The target is a DUF3168 domain-containing protein from an unclassified Arthrobacter.

Target sequence: MSAQDTLLAMVKAAIPSVTVYDGIITDKEDSLPARYAVLYAPPGLAVAGDVGVTATGRHYDWSITFVAAAPDVHNAAELRWQVQWAQQRVRDYLTARKLTVGGQKIEHVHAELPGRDEQIPARVVLYASDKYRALT

Starting binder sequence: GRRYVLDFEFGSLSDTELAAVIADAKDFAYDYAERFLRAGDEITLRITYTDEDGNPVELDIPVEVNIPQ

The predicted pose of the binder on its target:
């Protein structure tokens, strides 16, 4: 199991009520959930045999983009809160854990404040990205 | 009071995955209600998914919230 697969499982476990995509949104635009997240993890550590992901002594960095959307601008404050709720839940979950056996706990590096994506037609969309790091 | 439906949409969910979804959606609803709702307002979770047999399911769960005055 790669580091990417491990991270995806962790993020899904942190926010089971939020759809989590692995780098690519695979649902049709008209079928997108009201709340979703996208994990952007670069090619990562190989799984070491049957013992799972093992430490390599390198920094492994990834980001997660959190999205909340509604059909109109009526309640942007609620969308902002929904993004921040997911950011906090994932942050609490990941920073309590390690990516690799023998590594250090996952570090939360940065959280963006939610902003509106005006390039998405037909919907009000707010999003923010968080950056994470692990010493593997 | 007003009645709110919070929608949660998924593809296929196992029984174990559904249980985790319900628990997390309740946490979301409690936090949502504390922030945005008033006494007398009601929340229903609407979870739409495909079960292990491939059947579409729409599950409505009323949520008991304690909203301070």
């Amino acid at each position: 199991m790669s580091a990417q697969d491990t991270l995806l499982a962790m993020v899904k476990a942190a926010i089971p009520s939020v759809t989590v995509y692995d780098g690519i949104i695979t649902d049709k635009e008209d079928s997108l959930p009201a709340r979703y997240a996208v994990l952007y993890a670069p090619p990562g550590l190989a799984v070491a045999g049957d013992v799972g992901v093992t430490a390599t002594g390198r920094h492994y960095d990834w980001s997660i983009t959190f999205v909340a959307a509604a059909p109109d601008v009526h309640n942007a404050a609620e969308l902002r809160w929904q993004v921040q709720w997911a950011q906090q839940r994932v942050r609490d979950y990941l920073t309590a854990r390690k990516l690799t056996v023998g590594g250090q706990k996952i570090e939360h590096v940065h959280a963006e404040l939610p902003g509106r994506d005006e390039q998405i037609p037909a919907r009000v969309v707010l999003y923010a990205s968080d950056k994470y790091r692990a010493l593997t | 009071g007003r009645r709110y439906v919070l929608d949660f949409e998924f593809g296929s969910l196992s029984d174990t995955e559904l249980a985790a979804v319900i628990a997390d959606a309740k946490d979301f609803a409690y936090d949502y209600a504390e922030r945005f709702l008033r006494a007398g307002d009601e929340i229903t979770l609407r979870i739409t998914y495909t079960d292990e047999d491939g059947n579409p399911v729409e599950l409505d769960i009323p949520v008991e919230v304690n909203i301070p005055q």

Every structure and binding effect described here comes from computer models of the complex, not from measurement.

Problem: The binder's F8, on its first strand, rests against the target's S17. What does the substitution F8D do?

Solution: It is predicted to be severely damaging, so the starting design remains the template. D8 forms a salt bridge with the target's R35, but the S17 contact goes, as does the backbone hydrogen bond from the binder's D7 to that same arginine. The new charge pair probably cannot repay the lost packing and the disturbed strand.

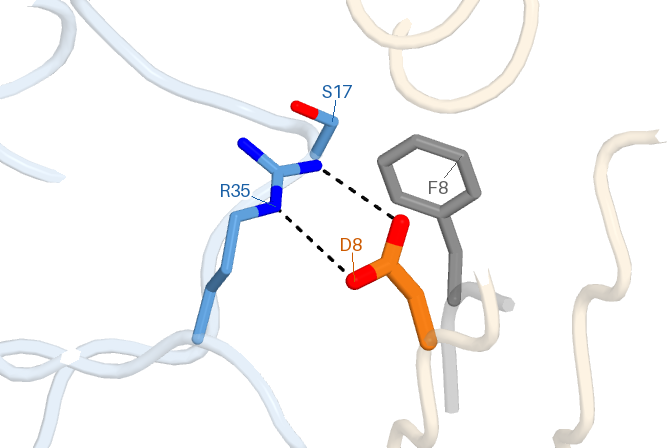
F8D beside the target's S17 and R35, with the old side chain in gray, the new one in orange and target residues in blue. Each close-up shows one of several predicted models, with close polar atoms joined by dashes; the text counts only contacts that most of the models share.

Problem: On the binder's first helix, D24 nestles against the target's I15, P16 and S17, hydrogen bonds to both the backbone and side chain of S17, and forms a salt bridge with R89. Its neighbor A25 only grazes S17. How does D24E with A25E fare?

Solution: Predicted binding is far weaker, and the template stays. The model finds no reliable placement for this variant. Two longer acidic side chains may be hard to accommodate here, though their effects cannot be separated.

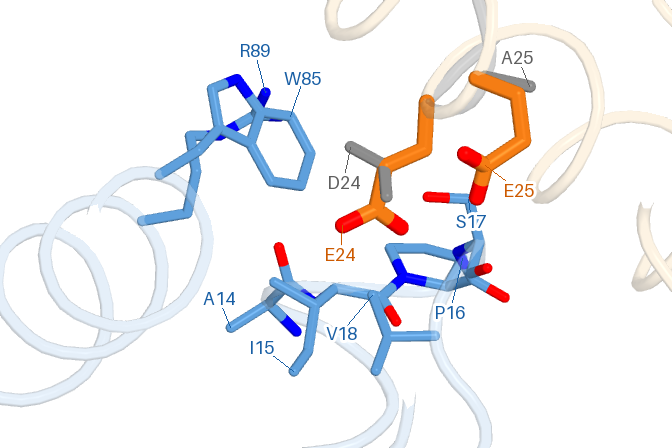
D24E and A25E, laid onto the template's pose near the target's P16, S17 and R89.

Problem: The binder's L6, on the first strand, has no consistent contact with the target. What happens with L6F?

Solution: This substitution is predicted to boost binding, and the variant becomes the template. F6 just brushes the target's R35, E78 and Q82. The larger ring may fill space at the edge of the interface or firm up the binder's own packing, since such light contacts hardly explain the gain.

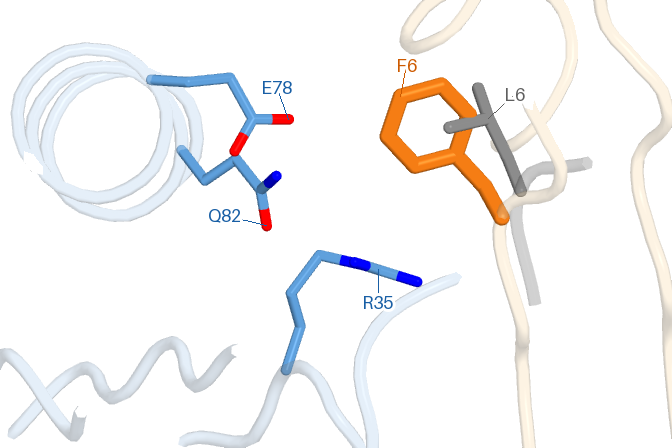
L6F with the target's R35, E78 and Q82.

Problem: The binder's F8 lies on the target's S17, while F28, on the first helix, sits among the target's R35, W81, Q82 and W85. What follows from F8E with F28M?

Solution: The pair is predicted to destabilize the complex badly and is dropped. No dependable binding pose emerges. Two aromatic rings vanish at once, one replaced by a charge and the other by a flexible chain, and either loss could be responsible.

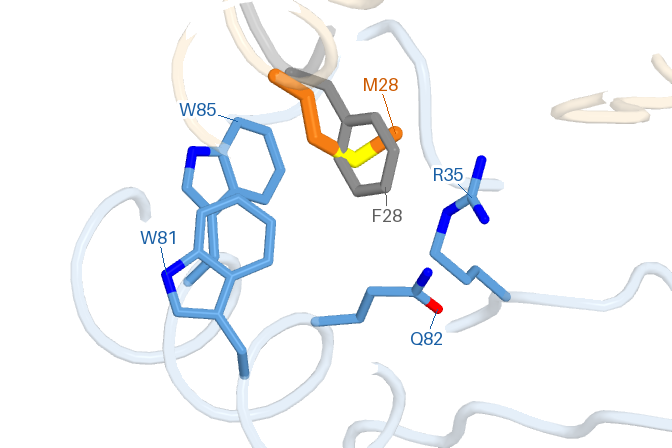
F28M among the target's R35, W81, Q82 and W85.

Problem: F8R replaces the binder's ring on the target's S17, and D24P replaces the aspartate that links S17 and R89. What is their joint effect?

Solution: The variant underperforms heavily in silico, leaving the template unchanged. Its position on the target is uncertain. Proline cannot supply aspartate's polar bonds and tends to distort helices, while arginine puts a charge near the target's own R35. Both are plausible liabilities.

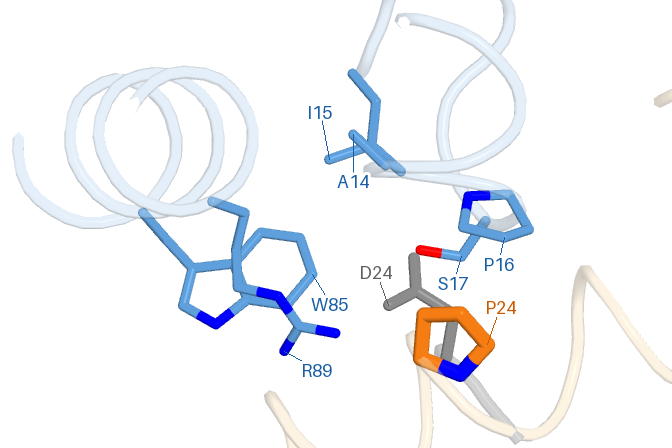
D24P, overlaid on the template's pose beside the target's P16, S17 and R89.

Problem: The binder's F8 and the nearby loop residue F10 both press on the target's S17. Where does F8V with F10Y lead?

Solution: To much weaker predicted binding, so neither is kept. V8 still touches S17, Y10 contacts the target's P16 and hydrogen bonds to the backbone of P16 and V18, and the binder's V21 reaches P16. However, D7 loses its backbone bond to the target's R35, and the binder's D31 stops packing on W85. The binder may be shifting to satisfy new contacts at the expense of established ones.

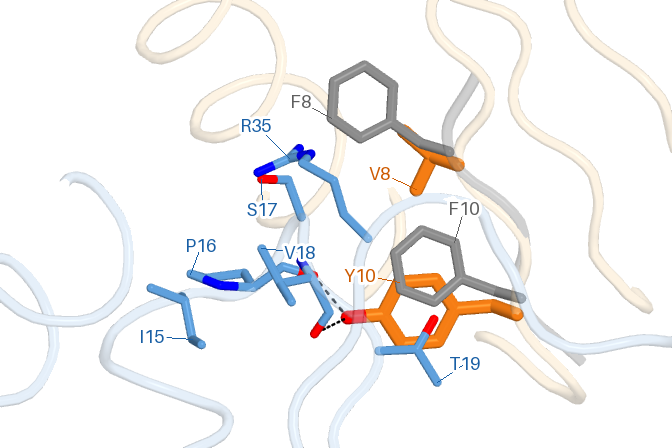
F8V and F10Y with the target's I15 to T19 and R35.

Problem: On the first strand, the binder's Y4 makes no lasting target contact, and E9 forms a backbone hydrogen bond with the target's T19. What do Y4I and E9T bring?

Solution: Together they are predicted to be advantageous, and both enter the template. I4 also stays clear of the target, T9 keeps the backbone bond, and the binder's R2 gains a salt bridge with the target's E78. Isoleucine and threonine are beta-branched residues that suit strands, so a steadier strand is one possible explanation, with neither substitution credited alone.

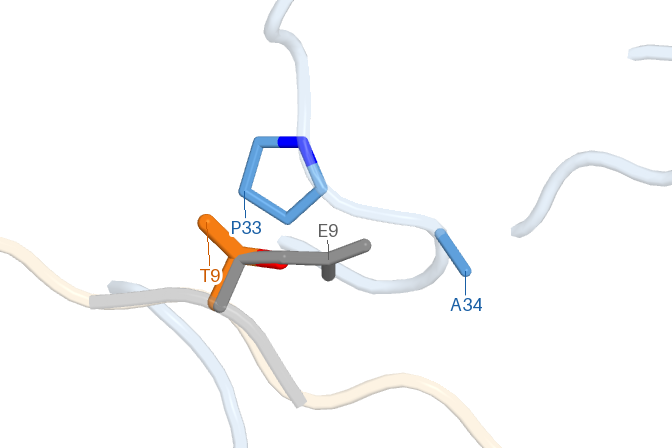
E9T next to the target's P33 and A34.

Problem: The binder's D24 bonds to the target's S17 and R89, and the binder's own R35, on the first helix, leans on the target's W81. How does D24N with R35A compare?

Solution: It is predicted to diminish binding sharply, and the template holds. The model cannot settle on a pose. Asparagine keeps aspartate's size but lacks the charge for a salt bridge, and alanine is probably too short to cover W81. Either could matter.

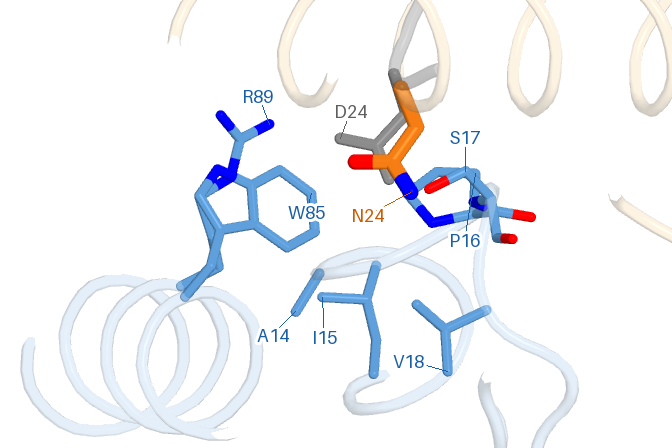
D24N, superimposed on the template's pose near the target's S17, W85 and R89.

Problem: The binder's loop residue R2 pairs with the target's E78, and F28 contacts the target's R35, W81, Q82 and W85. What comes of R2K with F28L?

Solution: Predicted binding is weaker, and the variant is set aside. K2 holds no steady contact despite its positive charge, while L28 keeps three of phenylalanine's partners but loses Q82. Leucine may fill this aromatic site less completely, although the salt bridge disappears in the same step.

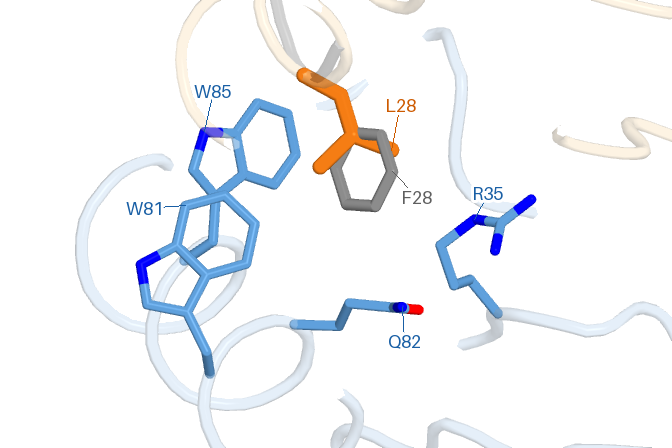
F28L against the target's R35, W81, Q82 and W85.

Problem: On the first helix, the binder's A20 touches the target's P16, while Y32 lies against E78 and W81 and hydrogen bonds to E78. What is the effect of A20F with Y32R?

Solution: The combination is predicted to be highly damaging and is discarded. No trustworthy arrangement of the complex appears. Arginine could in principle pair with E78, but it gives up the ring beside W81, and phenylalanine may be too bulky for alanine's place against P16.

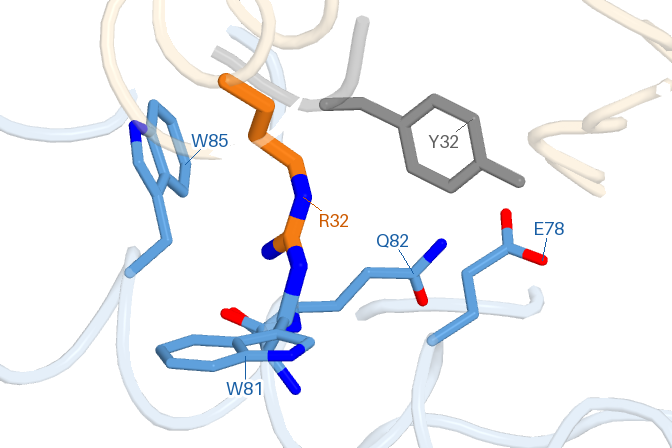
Y32R near the target's E78, W81, Q82 and W85.

Problem: A20T alters the binder's contact with the target's P16, and F28R alters the residue set among the target's R35, W81, Q82 and W85. How does the complex respond?

Solution: It is predicted to be strongly destabilized, so the template is retained. The binding mode is again unresolved. R28 would put a positive charge in a largely aromatic site next to the target's R35, and threonine is less at home in a helix than alanine.

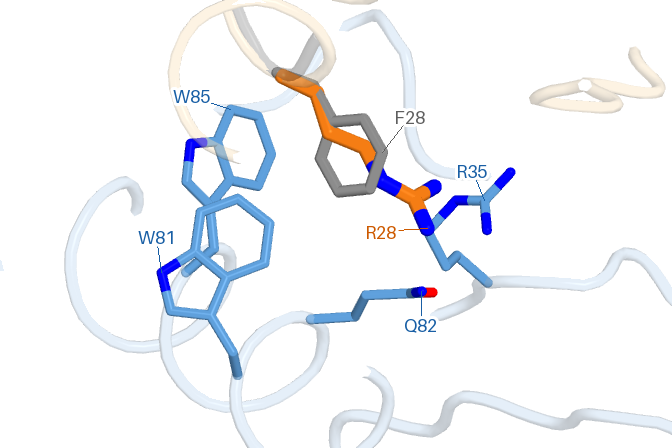
F28R, placed on the template's pose among the target's R35, W81, Q82 and W85.

Problem: The binder's R2 has a salt bridge to the target's E78. What does R2L do by itself?

Solution: It is predicted to be tolerated, with about the same result as the template, which keeps R2. L2 has no regular target contact, so the salt bridge appears dispensable, perhaps because it lies near a mobile chain end. That makes F28L the likelier culprit in the earlier pairing with R2K.

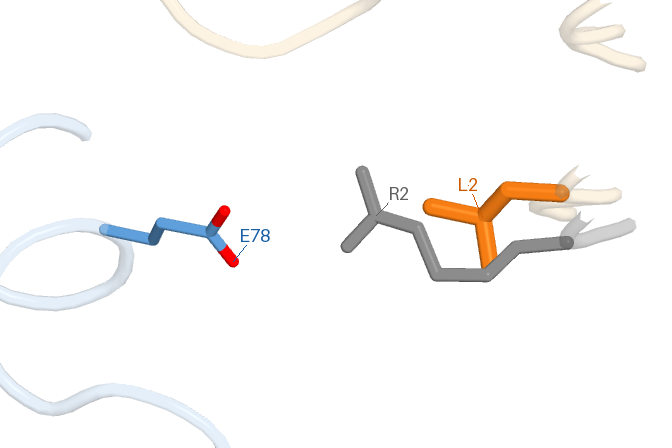
R2L and the target's E78.

Problem: The binder's F10 rests on the target's S17, and Y32 packs against E78 and W81, with a hydrogen bond to E78. What results from F10M with Y32F?

Solution: This variant outperforms the template in silico and replaces it. M10 stays on S17, F32 keeps both packing partners without the hydrogen bond, and the binder's V21 now meets the target's P16 and S17. The hydroxyl at position 32 seems unnecessary, and flexible methionine may let the helix sit closer, but the gain belongs to the pair.

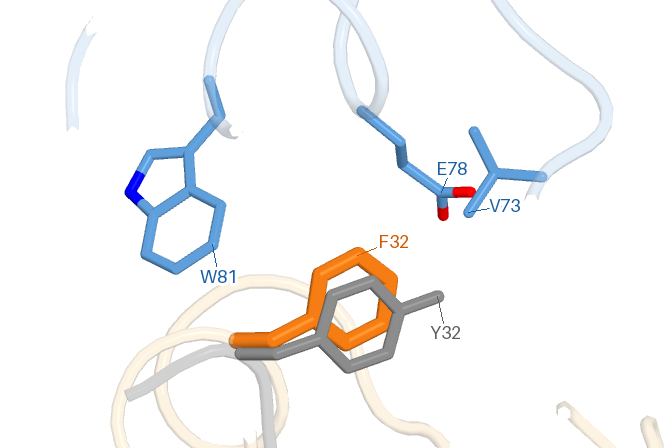
Y32F with the target's V73, E78 and W81.

Problem: The binder's D24 ties together the target's I15, P16, S17 and R89, and F28 meets the target's R35, W81, Q82 and W85. What happens when D24E accompanies F28L?

Solution: Predicted binding falls steeply, and neither is adopted. E24 preserves aspartate's bonds and adds packing on W85 and R89. Yet L28 touches only the two tryptophans, and the binder's V21 loses P16. The longer acid may nudge the helix outward while leucine underfills its site, so intact polar bonds need not mean an equally good fit.

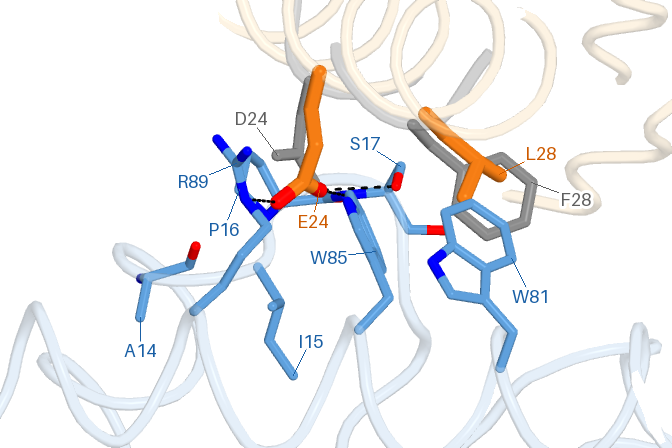
D24E and F28L with the target's A14 to S17, W81, W85 and R89.

Problem: The binder's M10 sits against the target's S17. What changes with M10Q?

Solution: Predicted binding is essentially unchanged, and M10 stays in the template. Q10 trades packing for a hydrogen bond to the S17 backbone, while the binder's T9 loses a contact with the target's P33. These changes may roughly cancel, suggesting that this loop position accepts a flexible side chain, polar or not.

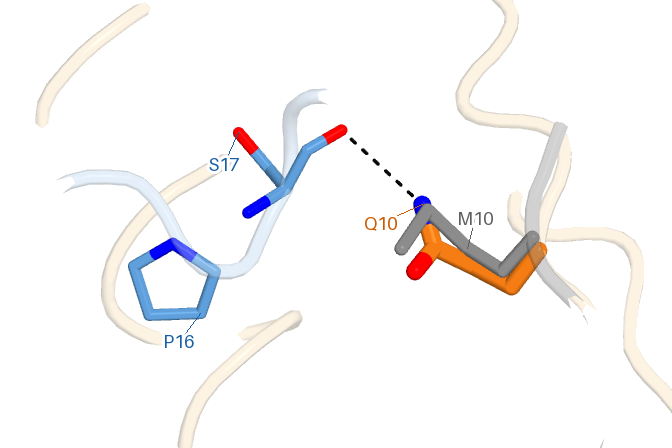
M10Q beside the target's P16 and S17.

Problem: The binder's F32 lies against the target's E78 and W81. How does F32I perform?

Solution: It underperforms by a wide margin in silico, so F32 remains. I32 keeps W81 but no longer reaches E78, and a new contact between the binder's D24 and the target's W85 does not make up for it. Hydrophobicity alone seems insufficient: a flat ring probably spans this surface better than a short, branched side chain, which also suits a helix less well.

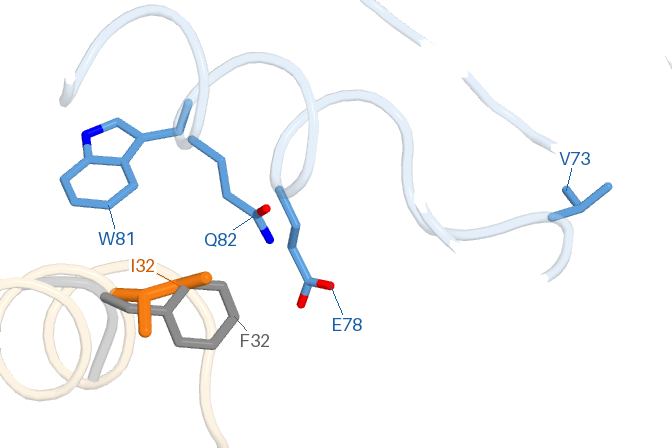
F32I near the target's V73, E78, W81 and Q82.

Problem: The binder's D7, on the first strand, makes a backbone hydrogen bond to the target's R35. What does D7S do?

Solution: The substitution is predicted to be neutral, and the template keeps D7. S7 makes the same bond, although the binder's V21 slips off the target's P16. Because the bond uses the main chain, it probably has little need of an acidic side chain.

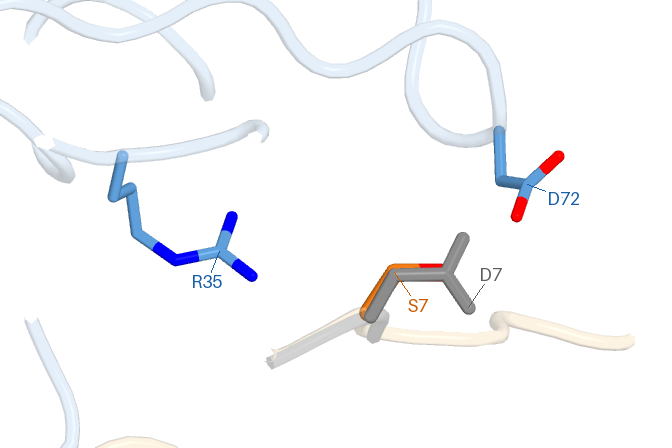
D7S with the target's R35 and D72.

The best design overall is the template that emerged from F10M with Y32F, which also carries L6F, Y4I and E9T. Its modelled interface is confident, and its predicted binding is much stronger than that of the starting design.

Final sequence: GRRIVFDFTMGSLSDTELAAVIADAKDFAYDFAERFLRAGDEITLRITYTDEDGNPVELDIPVEVNIPQ

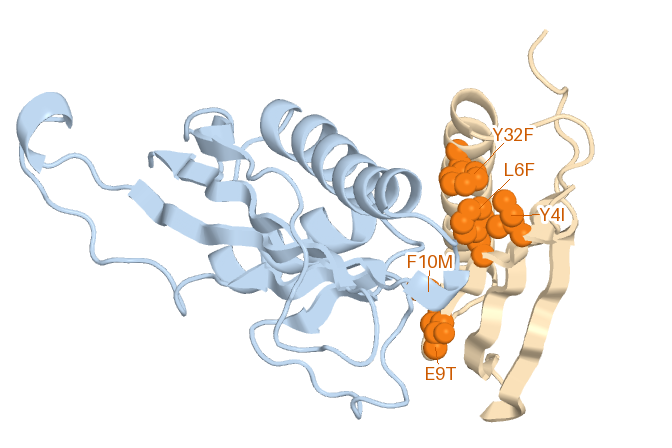
The final complex, with the target in pale blue, the binder in pale orange and side chains that differ from the start as orange spheres.

For this target, the predictions favor a binder helix that covers the W81 and W85 surface with aromatic rings. Phenylalanine is preferred at binder position 28, and position 32 suits phenylalanine or tyrosine. The binder's D31, R35 and F36 complete that patch, though none is tested alone. Further along the target's surface, the models favor a short acid at binder position 24 to link the target's S17 and R89, with D27 also pairing with R89 and a small A20 against P16. Every variant replacing D24, F28 or A20 does worse in silico, although each carries a second substitution.

On the strand, the predictions favor phenylalanine at binder positions 6 and 8, I4 and T9 as a pair, and intact backbone bonds from positions 7 and 9 to the target's R35 and T19. There is more freedom at positions 2, 7 and 10, where leucine, serine and glutamine, respectively, are tolerated. The models argue against putting charged or smaller aliphatic side chains in place of the rings at 8, 28 and 32, against altering the length or charge of D24, and against buying a new polar contact at the cost of existing packing and backbone bonds.